# Mutations in a minibinder against a Fic family protein

A loop tryptophan lay beside a leucine-rich helix at this site on the target, a Fic family protein. The 74-residue minibinder met this surface mainly through its second and fourth helices. All structures and outcomes were computed predictions, and no binding was measured.

Target sequence: MNVKKLLRDIDIVHKVFQKKFPVLHWSESFQENLKNSFTYLDFTKVDEAINNLLTWTNKNLSLTEHITHENHPIAIISIFHYKFLNEIHPFANGNGRIARLLTTLLLLKRNYPPALIKAEERQQYFQTLIQTEKEKNFDYIITFIGERILEAMEKRIKSKKV

Starting design: QDDEEEDDEEEEEIEEMTFEDKMKEAKKLLKKIAKGEATEKEQKRAFRLIKKLLGGDDEDISLKEFLSAVKLIL

Backbone model:
């Protein structure tokens, strides 16, 4: 598992991908989004933990300099996914679907395609979550999500052969 | 009755869109939703586009959950 190489490969392919898909500029304000979010999601452990995770995520995704493998956009979004789903687990049901939806929205905001998890990859996904927690090492979830994003971008760059 | 036919026609249109066009329009509509400027039709269209981009496996997401997620993230 070589996360630094994976993230460099993602950056190379992402530059080509962005030429094919237009970049939209997004608002930098996050405060109003936080106020509206939890009225519609079931509240079991929601307010402070979710607010802190989103603040951390948005702060790190706003960085434009000193990007390392640890603060890379894909790494930040992958850690968000893991923390929302496995550390906070805010709903009685549907945490996986909501985590994937939120992750997809973050990816789209950064001009990445969704990280799709195929049916045959679900056991690997669950094992990745277990391994991430067991070893306290986000590289497992970063690798899993990053590989799916890389594949998705490569497929779309080559879609003319379909 | 008219609403069901419009939904079916829109669903067929979206199914035939390229991935590129789906992403472009979804991002524009999501921006409008985040600003509170989207009509109900625009909200439903963004919802359908995002569900198709997710591959259809998350069909149980409600429109209400989707709109909350958009306002949370964007």
């Amino acid at each position: 598992m070589n996360v630094k190489k994976l993230l460099r490969d993602i950056d190379i392919v992402h530059k080509v991908f962005q030429k094919k898909f237009p970049v939209l500029h997004w608002s930098e304000s996050f405060q109003e989004n936080l106020k509206n979010s939890f009225t519609y999601l079931d509240f079991t452990k929601v307010d402070e933990a979710i607010n802190n995770l989103l603040t951390w995520t948005n702060k790190n995704l706003s960085l434009t300099e000193h990007i390392t493998h640890e603060n890379h956009p894909i790494a930040i979004i992958s850690i968000f996914h893991y923390k929302f789903l496995n550390e906070i687990h805010p709903f009685a049901n549907g945490n996986g679907r909501i985590a994937r939806l939120l992750t997809t929205l973050l990816l789209l905001k950064r001009n990445y395609p969704p990280a799709l998890i195929k049916a045959e990859e679900r056991q690997q996904y669950f094992q990745t979550l277990i391994q991430t927690e067991k070893e306290k090492n986000f590289d497992y979830i970063i690798t899993f999500i990053g590989e799916r994003i890389l594949e998705a971008m490569e497929k779309r760059i080559k879609s003319k052969k379909v | 009755q008219d609403d069901e036919e419009e939904d079916d026609e829109e669903e067929e249109e979206i199914e035939e869109m390229t991935f590129e066009d789906k992403m472009k329009e979804a991002k524009k509509l999501l921006k409008k939703i985040a600003k509170g400027e989207a009509t109900e039709k625009e909200q439903k269209r963004a919802f359908r586009l995002i569900k198709k981009l997710l591959g259809g496996d998350d069909e149980d997401i409600s429109l209400k959950e989707f709109l909350s997620a958009v306002k949370l993230i964007l």

Each trial was compared with its parent, the best design up to that point.

## I to Q at position 61

Binder loop residue I61 rested against target R97 and L101. The predicted call on glutamine was sharply reduced binding. The variant could not be placed confidently, perhaps because a polar amide suited this hydrophobic contact poorly.

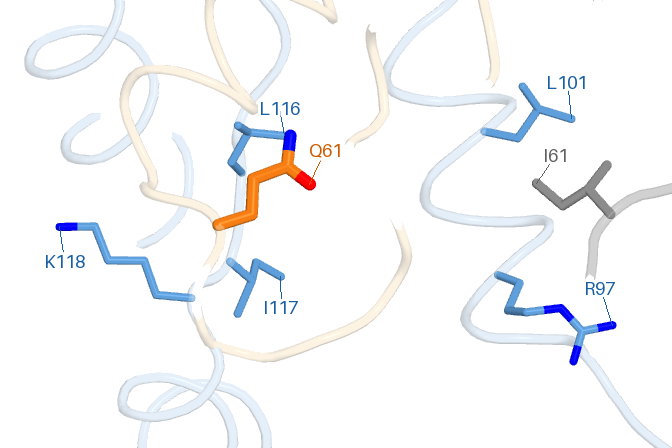
I to Q at position 61, overlaid on the parent's pose, with the old side chain gray, the new one orange and target residues, including R97 and L101, blue. Dashes in these pictures mark polar contacts in a single prediction; the discussion ignores those that don't recur across predictions.

## F to H at position 66

F66, in the binder's fourth helix, only grazed target L101. Once histidine was introduced, the modelled binder bound far more loosely. No reliable pose emerged. So light a contact hardly explained the loss, although the nonpolar ring may have supported the binder's own fold.

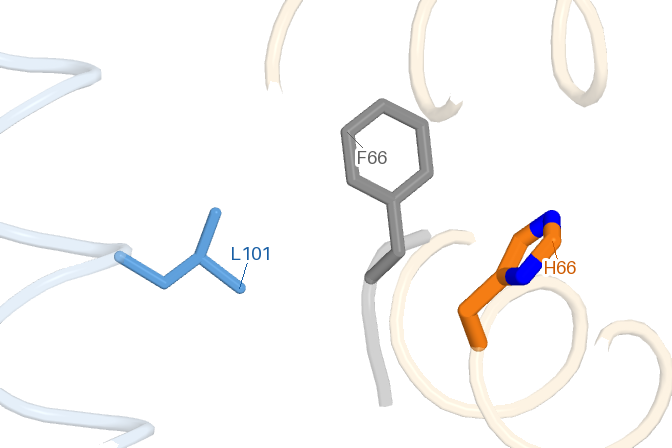
F to H at position 66, overlaid on the parent's pose beside target L101.

## K to Y at position 27

K27, in the binder's second helix, lay against target L24, W26 and L108 and hydrogen-bonded to N111. Judged against the parent, the tyrosine variant's predicted hold was far looser. The ring kept those nonpolar neighbors but bonded to the L108 backbone instead of N111. Losing that partner, along with some packing by binder F19 and M23, probably contributed.

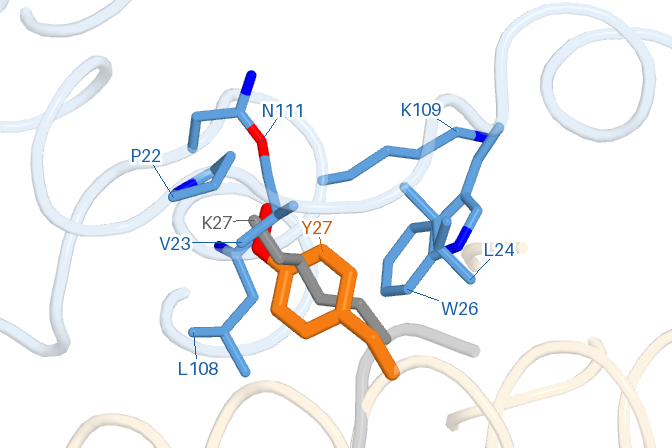
K to Y at position 27, with target L24, W26, L108 and N111.

## V to I at position 70

Binder V70, in the fourth helix, contacted target L105. The computed result for isoleucine was poorer binding. It still met L105, and binder L74 gained target F30, so the contacts did not explain the decline.

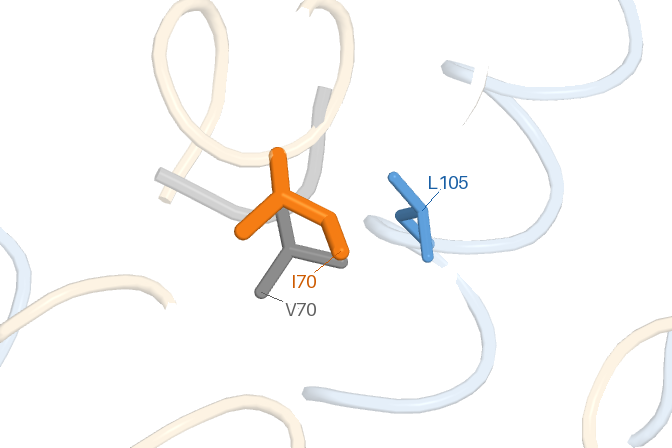
V to I at position 70, beside target L105.

## K to Q at position 27

The parent, still the starting design, used K27 to touch target L24, W26 and L108 and bond to N111. The glutamine variant was expected to bind more tightly and became the new parent. Q27 lay against target V23 and L108 and hydrogen-bonded to both N111 and the L108 backbone. An amide can both donate and accept hydrogen bonds, which probably suited these partners. Binder M23 also gained target N111 and Y112, while binder F19 lost target F17 and F21.

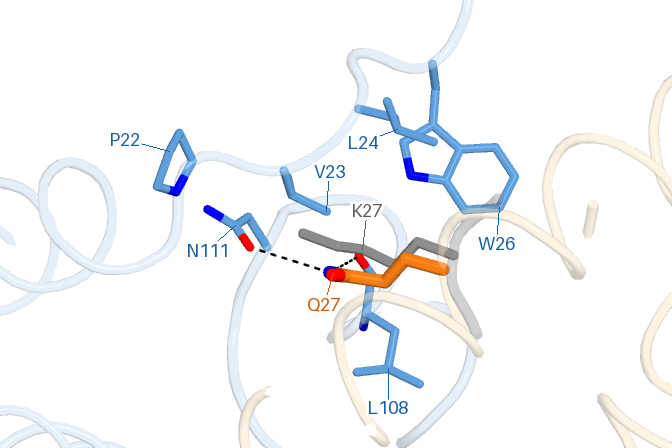
K to Q at position 27, with target V23, L108 and N111.

## L to E at position 74

The binder's terminal L74 leaned on target W26 and K109, and its backbone bonded to Q31. With glutamate, the prediction was for less avid binding. E74 merely brushed target E28 through Q31 and K109, and binder Q27 lost its packing against target L108. A carboxylate was probably a poor partner for the tryptophan ring.

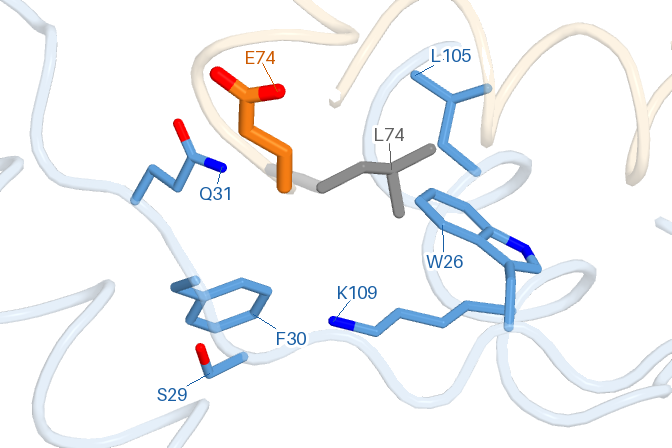
L to E at position 74, with target W26, Q31 and K109.

## F to M at position 66

Binder F66 still made only glancing contact with target L101. The predicted call on methionine was greatly reduced binding. M66 touched L101 just as lightly, but binder M23 lost target F17 and Y112, and binder D58 lost target R97. Since both histidine and nonpolar methionine fared badly, the phenyl ring's shape may have helped organize the binder.

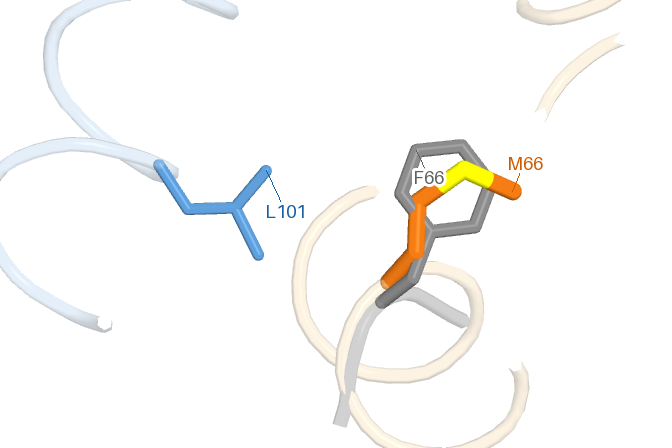
F to M at position 66, beside target L101.

## I to Q at position 61, alongside Q27

In the parent carrying Q27, binder I61 again sat against target R97 and L101. Once glutamine replaced it, modelled binding was much looser. Q61 scarcely reached either residue, and binder M23 lost target F17, N111 and Y112, although binder F66 closed on target L101. The branched hydrocarbon of isoleucine probably anchored this loop.

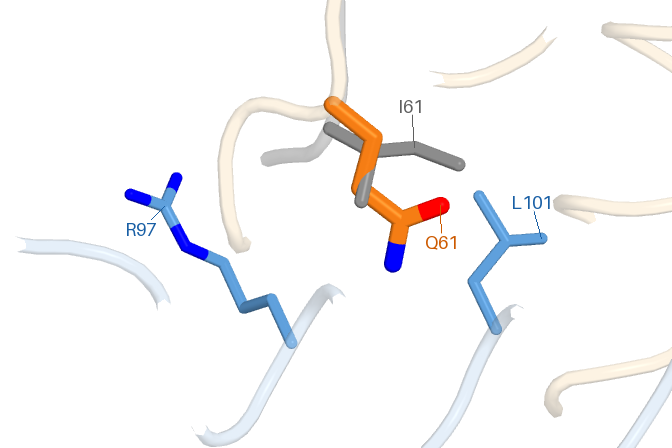
I to Q at position 61, with target R97 and L101.

## E to S at position 65

Binder E65, in the fourth helix, formed a salt bridge with target R97 and touched I98. Relative to the parent, the serine variant's computed hold was looser. S65 instead hydrogen-bonded to target D42 and contacted F43, while packing elsewhere was rearranged. These contacts from a short, neutral side chain apparently could not replace the charge pair.

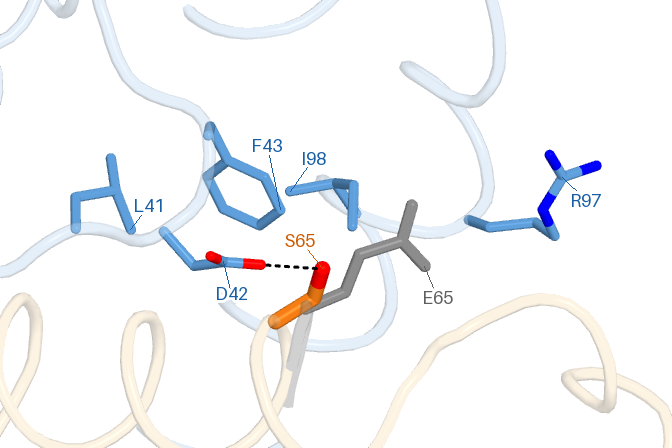
E to S at position 65, with target D42, F43, R97 and I98.

## K to S at position 28

Binder K28, in the second helix, had no lasting target contact in this parent. The net result for serine was that predicted binding was essentially unaffected, and the parent was kept. S28 found no steady partner either, which probably explained the tolerance.

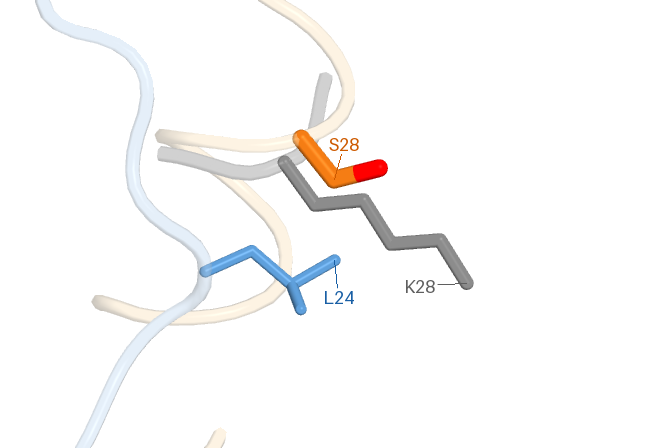
K to S at position 28, with target L24.

## A to Y at position 34

Binder A34, farther along that helix, made no consistent contact with the target. The tyrosine variant was expected to bind about as well as the parent and was not retained. Y34 reached target W26 and F30, and binder K71 gained target L41, but binder L74 lost target K109. The gains and loss may have offset each other.

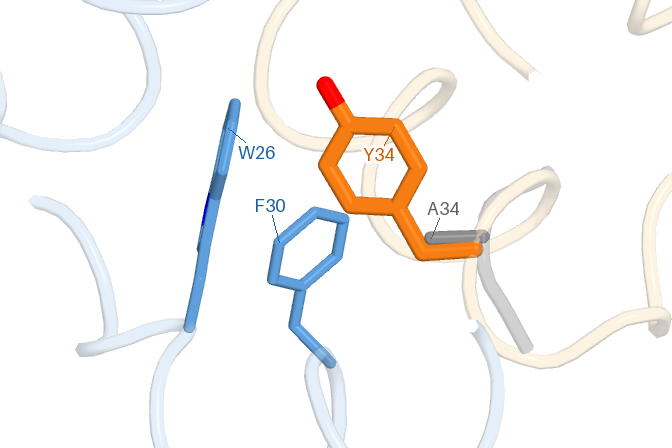
A to Y at position 34, with target W26 and F30.

## L to V at position 53

L53, in the binder's third helix, skimmed target P114 and L116. With valine, the binder was predicted to bind far less avidly. V53 settled against P114, yet binder F19 lost target P113, and binder M23 lost target N111 and Y112. The shorter, beta-branched residue may have disturbed how the binder's helices fitted together.

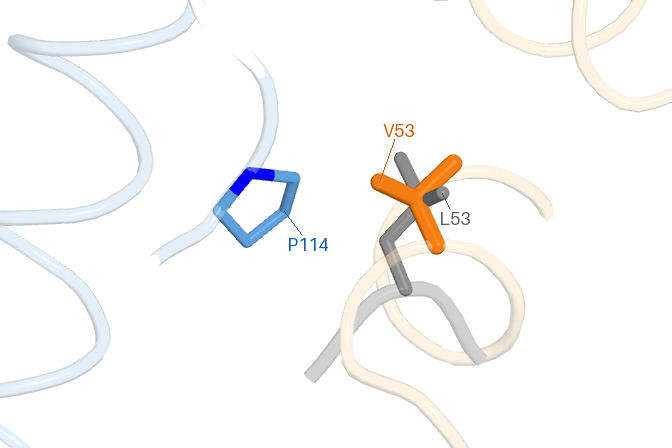
L to V at position 53, beside target P114.

## A to L at position 34

The binder's small A34 still lacked a steady target partner. The predicted call on leucine was reduced binding. L34 found none either. Binder Q27 gained target W26 but lost its L108 packing and N111 bond, and binder K31 lost target W26. Since tyrosine was tolerated, these indirect changes seemed a likelier cause than size.

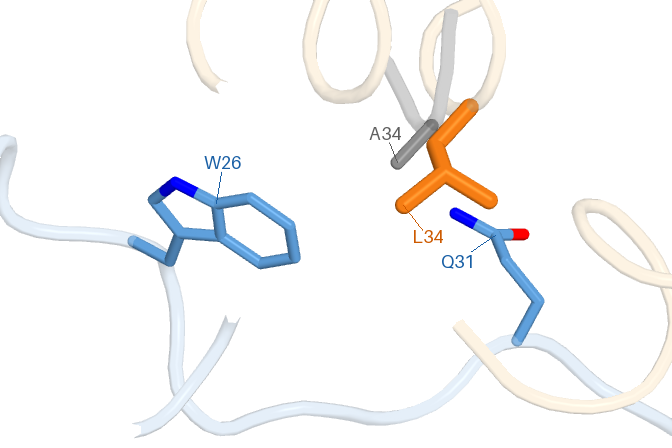
A to L at position 34, with target W26 and Q31.

## L to I at position 74

Binder L74 contacted target W26 and K109, with a backbone bond to Q31. Once isoleucine was substituted, the modelled binder bound much as before, and the parent stayed. I74 kept both packing partners and moved its backbone bond to K109. Preserved hydrophobic character probably sufficed, despite altered contacts at binder Q27, D58 and D60.

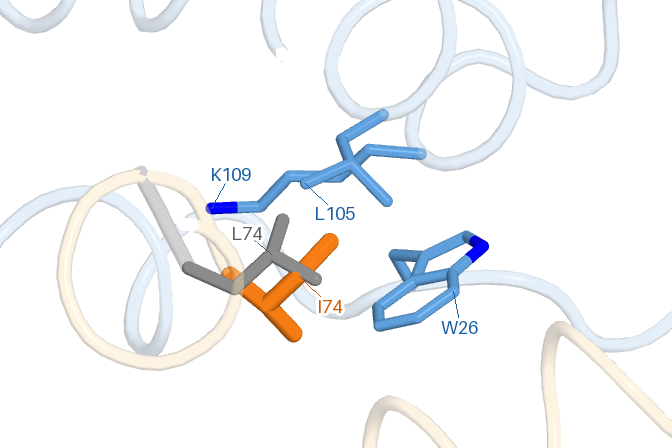
L to I at position 74, with target W26, L105 and K109.

## Q to L at position 27

Binder Q27 touched target V23 and L108 and bonded to N111 and the L108 backbone. Against the parent, the leucine variant's predicted hold was far looser. L27 preserved the packing but made neither hydrogen bond, the pose shifted, and binder M23, D57 and D58 lost contacts. Together with the tyrosine result, this suggested that the N111 bond mattered more than added hydrophobic surface.

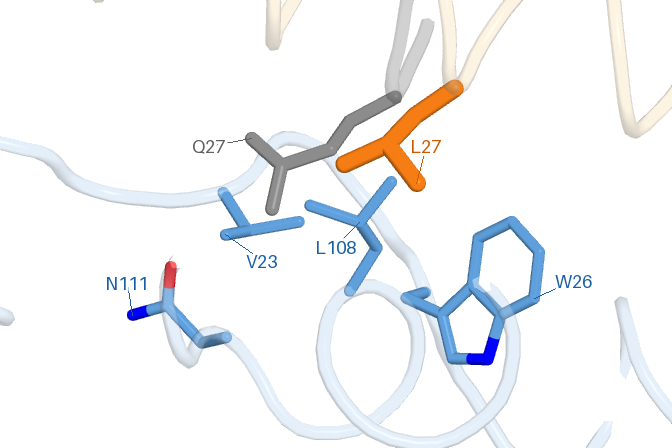
Q to L at position 27, with target V23, L108 and N111.

## D to Q at position 57

Binder loop residue D57 formed a salt bridge with target R122. The computed result for glutamine was improved binding, and the mutation was kept. Q57 hydrogen-bonded to the backbone of target I117 instead. Binder L74 gained target L105, while binder F19 and Q27 lost target P114 and V23, respectively. A backbone partner may have fixed the loop better than a flexible arginine did.

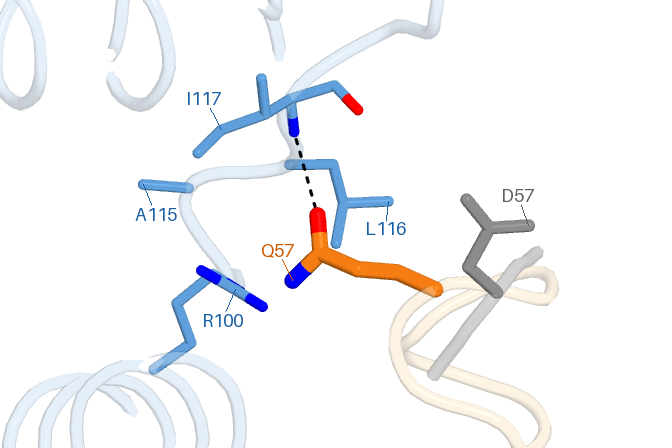
D to Q at position 57, with the parent overlaid on the new pose near target R100, A115, L116 and I117.

## K to Q at position 27 with D to Q at position 57

The best design carried these two mutations. It had a confidently modelled interface and was predicted to bind far better than the starting design.

Final design: QDDEEEDDEEEEEIEEMTFEDKMKEAQKLLKKIAKGEATEKEQKRAFRLIKKLLGGQDEDISLKEFLSAVKLIL

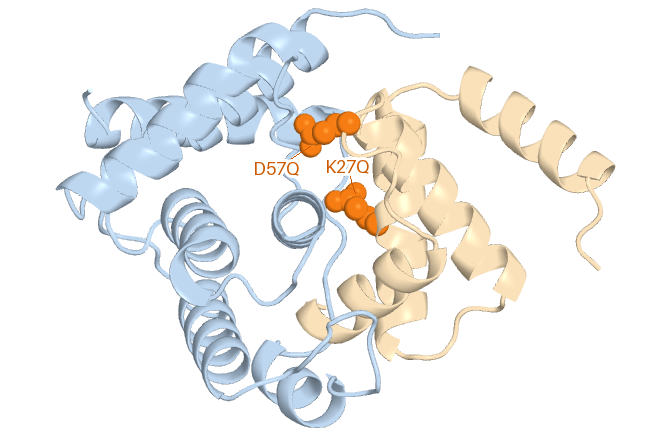
The final complex, with the target pale blue, the binder pale orange and the mutated side chains, Q27 and Q57, as orange spheres.

## What the target wanted from a binder

The predictions favored hydrophobic cover over the target helix bearing L101, L102 and L105, supplied by binder I61, A69, V70, L72 and I73. Binder F19 and M23 covered the patch around target F21 and P113, and either leucine or isoleucine at position 74 suited target W26. Among polar contacts, they favored glutamine at 27 for target N111 and the L108 backbone, glutamine at 57 for the target I117 backbone, and glutamate at 65 for target R97.

They disfavored polar replacements at binder positions 61 and 74, tyrosine or leucine at 27, serine at 65, leucine at 34 and even isoleucine at 70. Binder L53 and F66 were best left intact: light contact with the target did not make a residue safe to change.